# Shaping a minibinder against RaiA

An arginine near the start of the target chain stands out on a surface of β-strands, where charged side chains mingle with methionine and leucine. The target is the ribosome-associated translation inhibitor RaiA from a Candidatus Moranbacteria bacterium, and the sequence may be one domain of it. The binder is a helical protein of 94 residues. All structures and binding outcomes here come from a model, and none has been measured.

Target sequence: MTTRFLLQTSDADDKARGYIMKKIAKLEKLADEASKIEIEVDKNKQGKYRVEVMIRAPRHLYRAEETTESIEGSIDLVAEKLLNEITRDKEKHLTMKRRGARSIKKKAVFDKDARF

Starting binder: QAERKIRAMRRFLRQLRRAIQRAGNSADRRERLRIERQLDELWDAMWDFEDDDEKSKKKGKGEDDKRFEKLMKLFKKLSDDDFDKALDAAERAQ

Modelled complex:
């Protein structure tokens, strides 16, 4: 698993990087078989900080970005979004497999009747 | 030079992902997902190119040129066919 930082502002010092890595570590464990993590930190014209994180898993590329008054605030919101995305994706994947098998079975029965 | 083009591609990807996110459910779902898969493929190729570029300082010019040509082919495919569709989706959402 490889992590890459794209630091577009000098305000992203070692303390900020450490905080980001701490927040990302939990997500890394939840995103099974994650292979690549890219973290971009940028400062916009209004002096606010945009943090964007991409997490590459075998079947999905998870992405979130947030812009707030601080790098730490932005990564907190990004981590929350990614946690929700990963959790929803895992539950959705399991549910779709079950519904897909049952739905195909039900459609075959109903389609036969509807053809008439 | 390659580095400058990669930065431009990264900016393009970011703008296009924002446009698709803004369009949300108002765009054709099947088309949005197809474009998102192509964006992910390009992102993967950019990641691989940047890693290989550092390692390829020890490799020949021909290998770097072939990898860059593959990246440009993926970018052109997206910008010619799917970029306009993504922009149209974003404009309809506004």
């Amino acid at each position: 698993m490889t992590t890459r930082f794209l630091l577009q502002t000098s305000d992203a010092d070692d303390k900020a990087r450490g905080y980001i890595m701490k927040k990302i570590a939990k997500l890394e464990k939840l995103a099974d078989e994650a292979s690549k993590i890219e973290i971009e930190v940028d400062k916009n014209k209004q002096g606010k900080y945009r943090v964007e994180v991409m997490i590459r898993a075998p079947r999905h590329l998870y992405r979130a970005e947030e812009t707030t008054e601080s790098i730490e605030g932005s990564i907190d919101l990004v981590a929350e979004k990614l946690l929700n995305e990963i959790t929803r994706d895992k539950e959705k994947h399991l549910t779709m497999k079950r519904r897909g098998a049952r739905s195909i079975k039900k459609k075959a029965v109903f389609d036969k009747d509807a053809r008439f | 030079q390659a580095e400058r083009k990669i930065r431009a591609m990264r900016r393009f990807l970011r703008q296009l992902r924002r446009a698709i996110q803004r369009a949300g459910n108002s765009a054709d779902r099947r088309e949005r997902l197809r474009i998102e898969r192509q964006l992910d493929e390009l992102w993967d190729a950019m990641w691989d190119f940047e890693d290989d570029d550092e390692k390829s300082k020890k490799k020949g010019k021909g290998e770097d040129d072939k990898r860059f040509e593959k990246l440009m082919k993926l970018f052109k495919k997206l910008s010619d066919d799917d970029f306009d569709k993504a922009l149209d989706a974003a404009e309809r959402a506004q």

Every edit is to the binder, and each mutant is built from and compared with the current lead, the best design so far.

## Helices against the strands

The first mutant combines R37K, E50L and L74A. Only E50, in helix 2, has a steady contact, a salt bridge to target R4, though it also lies near the like charge of target E38. The combination is computed to be strongly unfavorable, and no reliable pose emerges. Leucine cannot pair with arginine's charge, a plausible cause, though the other edits may contribute.

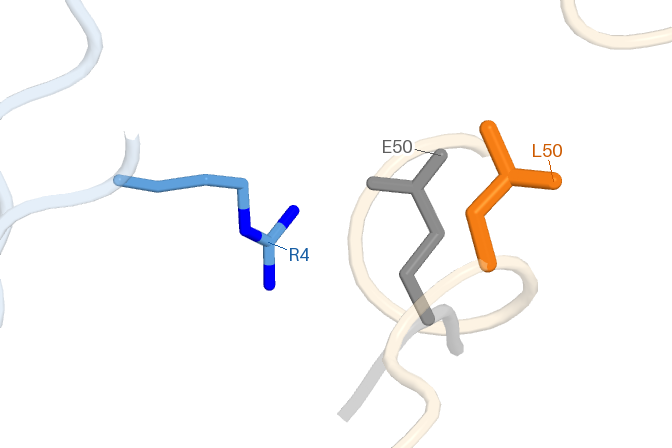
E50L overlaid on the earlier pose near target R4, with the old side chain gray, the new one orange and target residues blue. Dashes in these pictures mark polar contacts in a single prediction; the text counts only contacts that most of the models share.

Next come R17E, E50D and D51S. Binder R17, in helix 1, lies against target R63 despite their shared charge, E50 pairs with target R4, and D51 grazes that same arginine. This mutant is computed to be highly unfavorable, with no dependable placement. Aspartate keeps the charge at position 50 but may lack the reach.

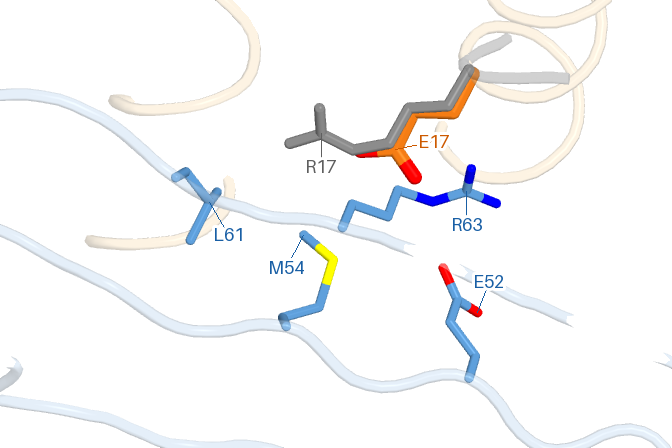
R17E overlaid on the earlier pose, with target E52, M54, L61 and R63.

E36R alone reverses the charge of a helix 2 residue that has no stable partner. The change is computed to be strongly unfavorable, and the binding geometry becomes uncertain. The starting contacts do not explain why.

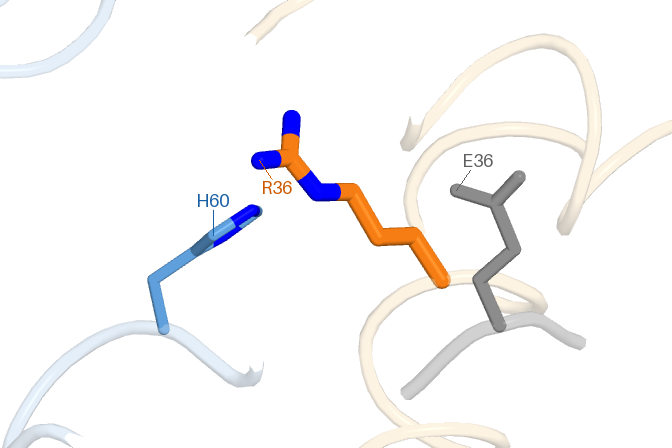
E36R overlaid on the earlier pose near target H60.

The following mutant joins R17Y, E36R and R37K. Of the old residues, only R17 holds a contact, against target R63. Together the edits are computed to be favorable, and all are carried into the current lead. In a shifted pose, Y17 rests on target M54 and R63, R36 hydrogen-bonds to the backbone of target L61, and K37 stays free. Binder R10 also gains a salt bridge to target E38.

Tyrosine plausibly removes a repulsion while offering a ring to methionine and arginine. No edit can take sole credit, but the contrast with E36R alone shows that an edit's effect can depend on its companions.

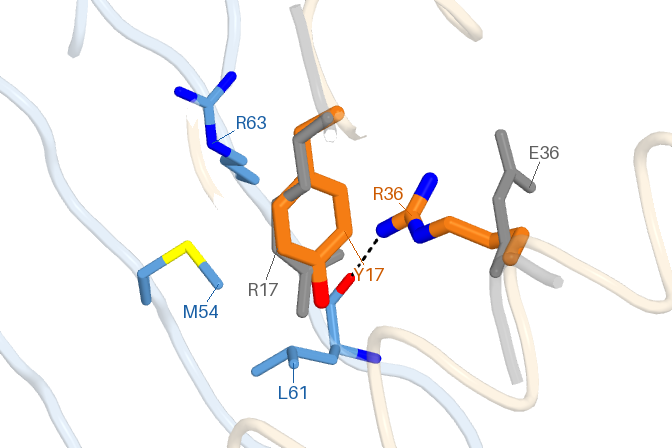
R17Y and E36R with target M54, L61 and R63.

## Along helix 2 and beyond

D40R, W47F and E63K are tried together. Binder D40 leans on target L61, W47 covers target T2, R4, K36, I37 and E38, and E63 in helix 3 has no lasting contact. The set is computed to be very unfavorable and yields no trustworthy pose. Either the smaller ring or the added positive charge near a basic surface could be responsible.

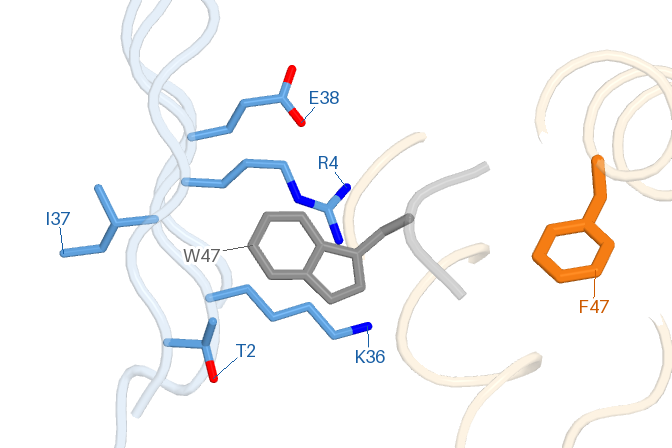
W47F overlaid on the earlier pose, with target T2, R4, K36, I37 and E38.

In the current lead, E50 and D51 both form salt bridges with target R4, while F75 in helix 3 makes no steady contact. Introducing E50L, D51V and F75Y is computed to be strongly unfavorable. The model cannot place this binder with confidence, perhaps because the target arginine loses its acidic partners.

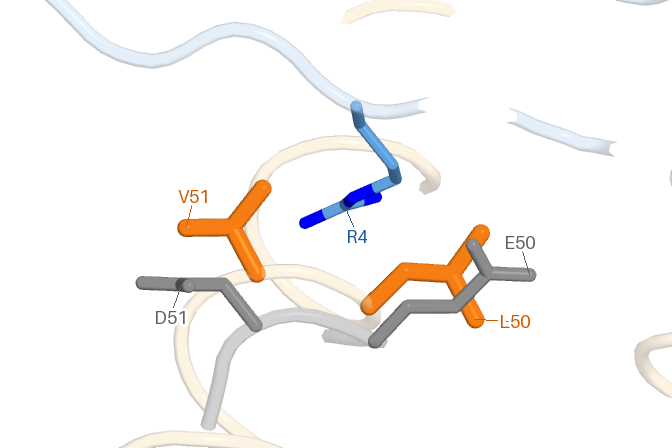
E50L and D51V overlaid on the earlier pose near target R4.

Another mutant carries R10I, Y17M and R36Y. Binder R10 touches target L6 and pairs with target E38, Y17 lies on target M54 and R63, and R36 bonds to the backbone of target L61. The result is computed to be highly unfavorable, without a settled pose. Losing a salt bridge, a ring and arginine's hydrogen-bonding group at once may be too costly.

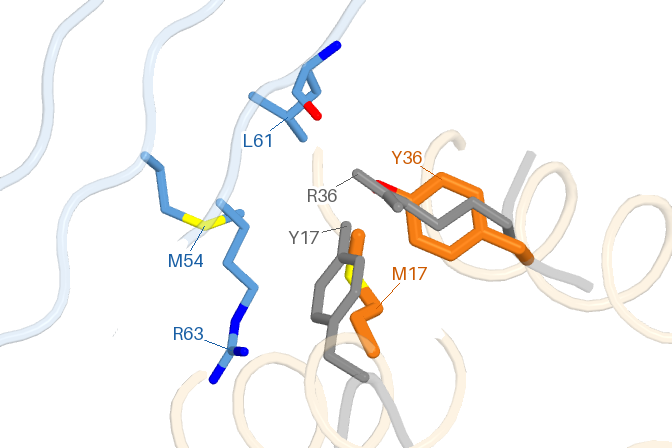
Y17M and R36Y overlaid on the earlier pose, with target M54, L61 and R63.

Q1D alters the binder's first residue, in a loop with no steady target contact. It is computed to be neutral and is not kept. The pose shifts, but the aspartate also finds no partner, which probably explains the indifference.

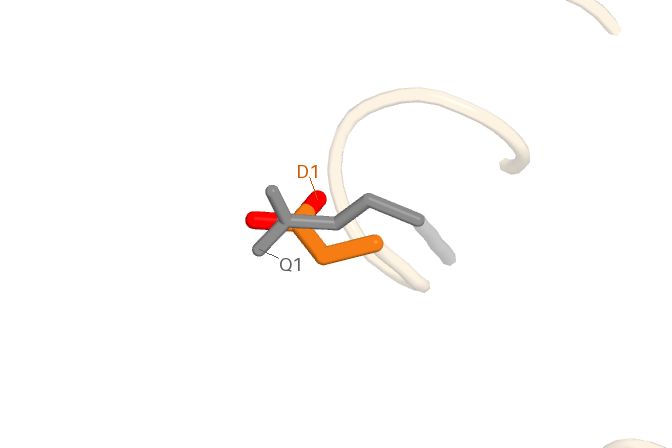
Q1D, with no target residue close enough to be drawn.

D44E, D53V and L71A follow. Binder D44 forms salt bridges with target K36 and R56, whereas D53 and L71 make no regular contact. This trio is computed to be favorable and becomes the current lead. The pose adjusts, and E44 keeps the salt bridges while also packing against target R56. Glutamate's extra methylene may improve the fit, although V53 and A71, still without contacts, could act through the binder's fold.

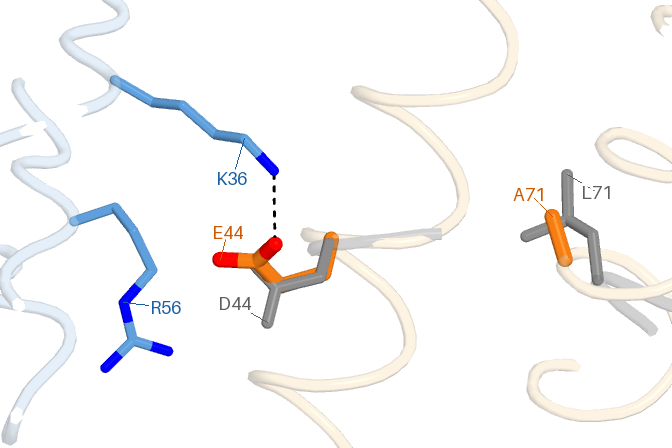
D44E and L71A, with target K36 and R56.

The next mutant has R36L, E44D and E50K. The old residues engage, respectively, the backbone of target L61, target K36 and R56, and target R4. These edits are computed to be strongly unfavorable, leaving no credible pose. Aspartate at 44 was tolerated earlier, so suspicion falls more on the lost hydrogen bond at 36 and on a lysine at 50 facing the target's arginine.

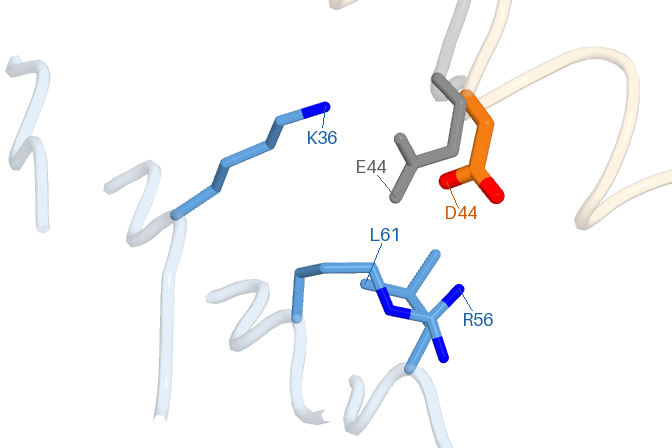
E44D overlaid on the earlier pose, with target K36, R56 and L61.

W47F is now made alone. The tryptophan spans target T2, R4, K36, I37 and E38, with a backbone hydrogen bond to R4. The edit is computed to be favorable and joins the current lead. F47 keeps the packing except on target I37, and the hydrogen bond disappears. As the pose shifts, binder E44 takes over packing on target K36 from W43, and D51 loses its salt bridge to target R4.

The smaller ring may let the helix seat more comfortably. The earlier loss with W47F therefore more likely reflects D40R, E63K or the different background.

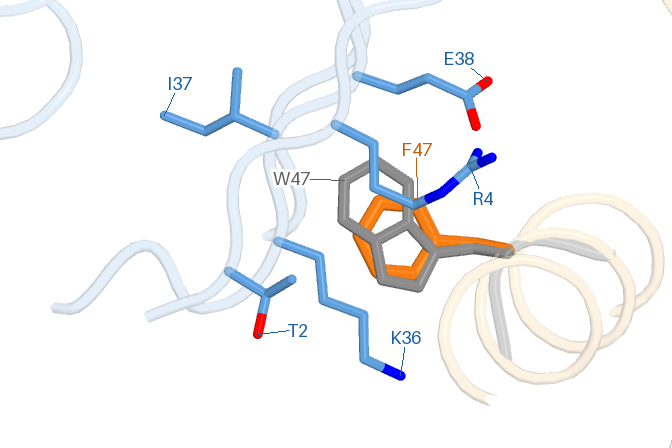
W47F with the old binder overlaid on the new pose, beside target T2, R4, K36, I37 and E38.

E50L, K55R and R67L come next. Binder E50 both packs and pairs with target R4, K55 brushes target T2, and R67 has no steady partner. The mutant is computed to be very unfavorable, and its placement is unreliable. Every replacement of E50 so far accompanies a large loss, which suggests that the glutamate matters, though it is never changed alone.

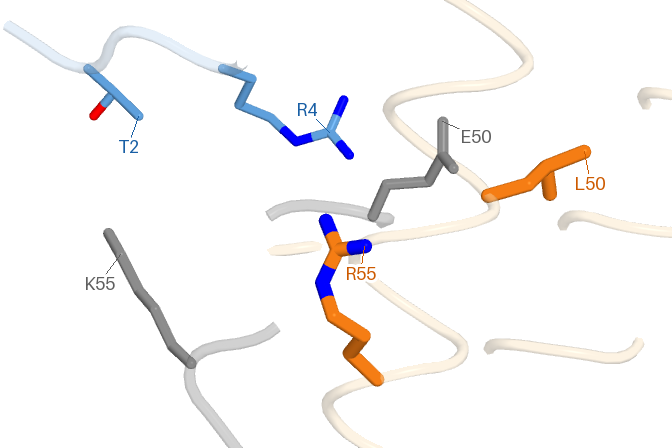
E50L and K55R overlaid on the earlier pose, with target T2 and R4.

## The face of helix 1

R4Q, R14N and D88K are combined. Binder R4 and D88 lack stable contacts, but R14 forms a salt bridge with target E40 and lies along target R50. The combination is computed to be strongly unfavorable, with no convincing pose. Asparagine is short and neutral, so the loss of that bridge is a likely contributor.

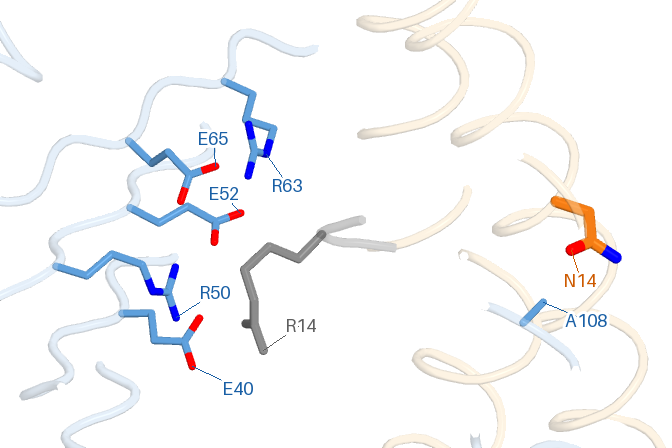
R14N overlaid on the earlier pose, with target residues including E40, R50 and E52.

F12T, Q21D and S56N involve more peripheral positions: F12 skims target A108, and the others have no steady contact. Their effect is computed to be neutral, and the current lead stands. In a shifted pose, T12 and N56 are free and D21 only grazes target R63, apparently trading one marginal contact for another.

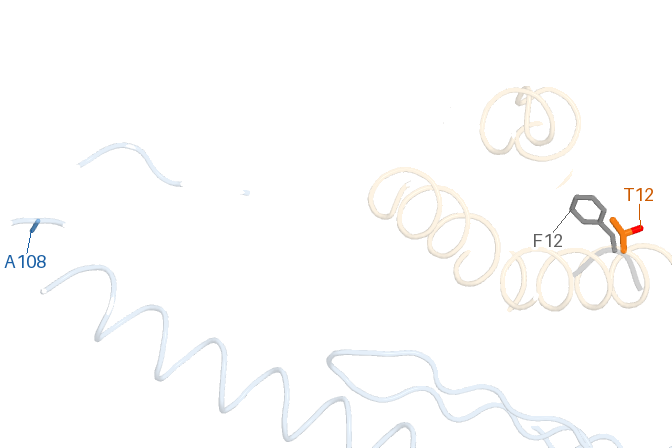
F12T with target A108.

In the mutant with R11K, D84F and E91Q, binder R11 starts out paired with target D111, while the helix 4 residues make no contact that persists. This too is computed to be neutral and is set aside. The pose moves and none of the new residues holds on to the target, suggesting that the bridge to that loop is dispensable.

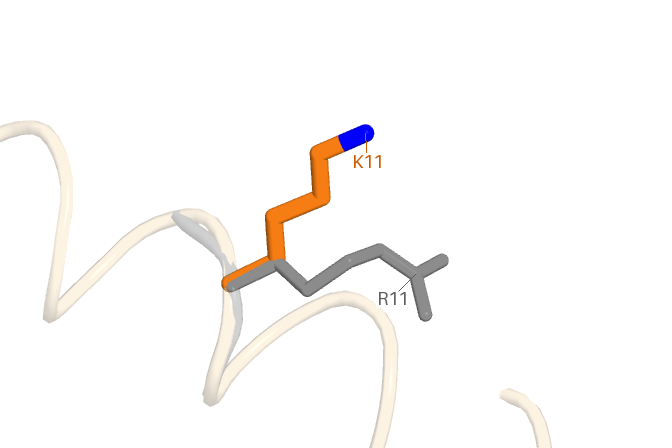
R11K with the old binder overlaid on the new pose and no target residue near enough to draw.

## Aromatic contacts and their neighbors

K5E, R14L and F47K reach across both helices. Binder K5 rests on target F116, R14 pairs with target E40, and F47 covers target T2, R4, K36 and E38. The set is computed to be highly unfavorable and gives no secure pose. Leucine cannot form the salt bridge, and lysine at 47 may be repelled by target R4 and K36.

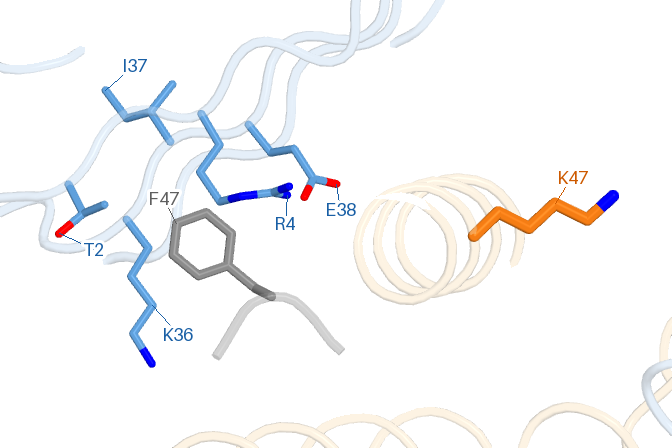
F47K overlaid on the earlier pose, with target T2, R4, K36, I37 and E38.

F47H changes only the ring lying over target T2, R4, K36 and E38. It is computed to be strongly unfavorable, and the pose becomes doubtful. Histidine is smaller and more polar than phenylalanine or tryptophan, so this patch seems to need a hydrophobic face against the nonpolar stems of its charged side chains.

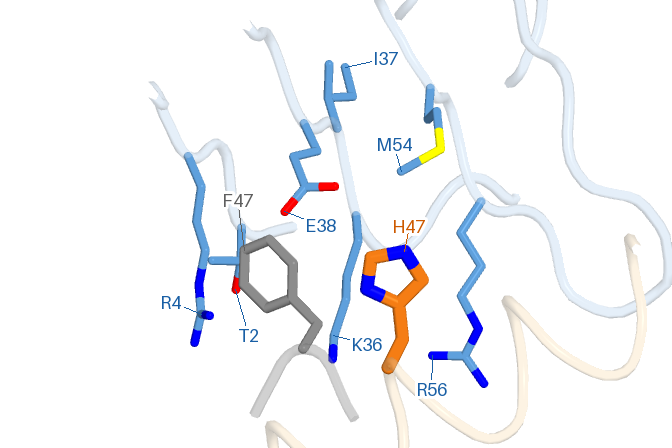
F47H with target residues including T2, R4, K36 and E38.

Y17W, E31K and F47M alter the ring on target M54 and R63, a slight touch on target A101, and the ring beside target R4. The mutant is computed to be very unfavorable and adopts a different pose. W17 keeps target R63 but loses M54, and K31 is free. M47 leaves target T2 and R4 to pack on K36, E38, M54 and R56, with a backbone hydrogen bond to K36. The original rings may help keep the helices in register.

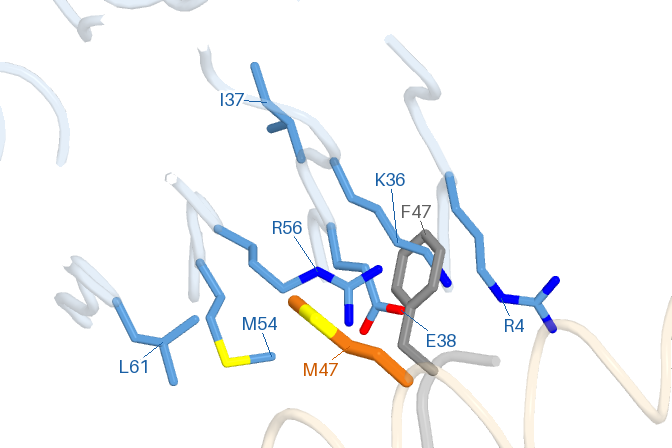
F47M with target residues including R4, K36, E38, M54 and R56.

R14W, N25L and D51Q are made together. Binder R14 pairs with target E40, loop residue N25 shares a backbone hydrogen bond with target K97, and D51 lightly touches target T2 and R4. The outcome is computed to be strongly unfavorable, with no well-defined pose. Like asparagine and leucine, tryptophan at 14 cannot supply a positive charge, though the other edits may share the blame.

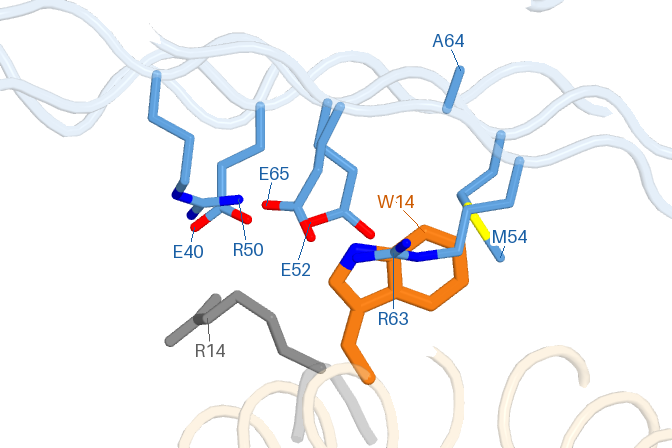
R14W overlaid on the earlier pose, with target residues including E40, R50 and E52.

## What the target asks of a binder

The best design carries R17Y, E36R, R37K, D44E, W47F, D53V and L71A. It is computed to be far more favorable than the start, with a confidently predicted interface.

Final binder: QAERKIRAMRRFLRQLYRAIQRAGNSADRRERLRIRKQLDELWEAMFDFEDDVEKSKKKGKGEDDKRFEKAMKLFKKLSDDDFDKALDAAERAQ

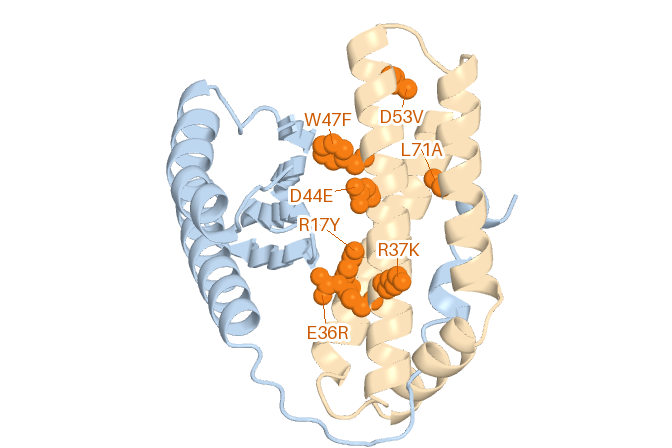
The final complex, with the target pale blue, the binder pale orange and side chains that differ from the start as orange spheres.

The predictions favor hydrophobic rings flanked by matched charges. The clearest evidence is at binder position 47, over target T2, R4, K36 and E38, where phenylalanine outperforms tryptophan and histidine fares far worse. Y17 covers target M54 and R63, while the never-edited W43 lies on target E38, M54, R56 and L61.

Around these rings, the predictions favor glutamate at 50 for target R4, an acid at 44 (glutamate in the best design) for target K36 and R56, and arginine at 14 for target E40. Arginine at 36 reaches the backbone of target L61, but appears in an improved design only with Y17 and K37. These preferences rest on combined edits and are less certain.

The computed outcomes argue against removing the charges at 14 and 50, putting a small polar ring or a flexible chain at 47, or adding positive charge opposite the target's basic strands. Peripheral positions such as 1, 11, 12 and 21 appear more forgiving.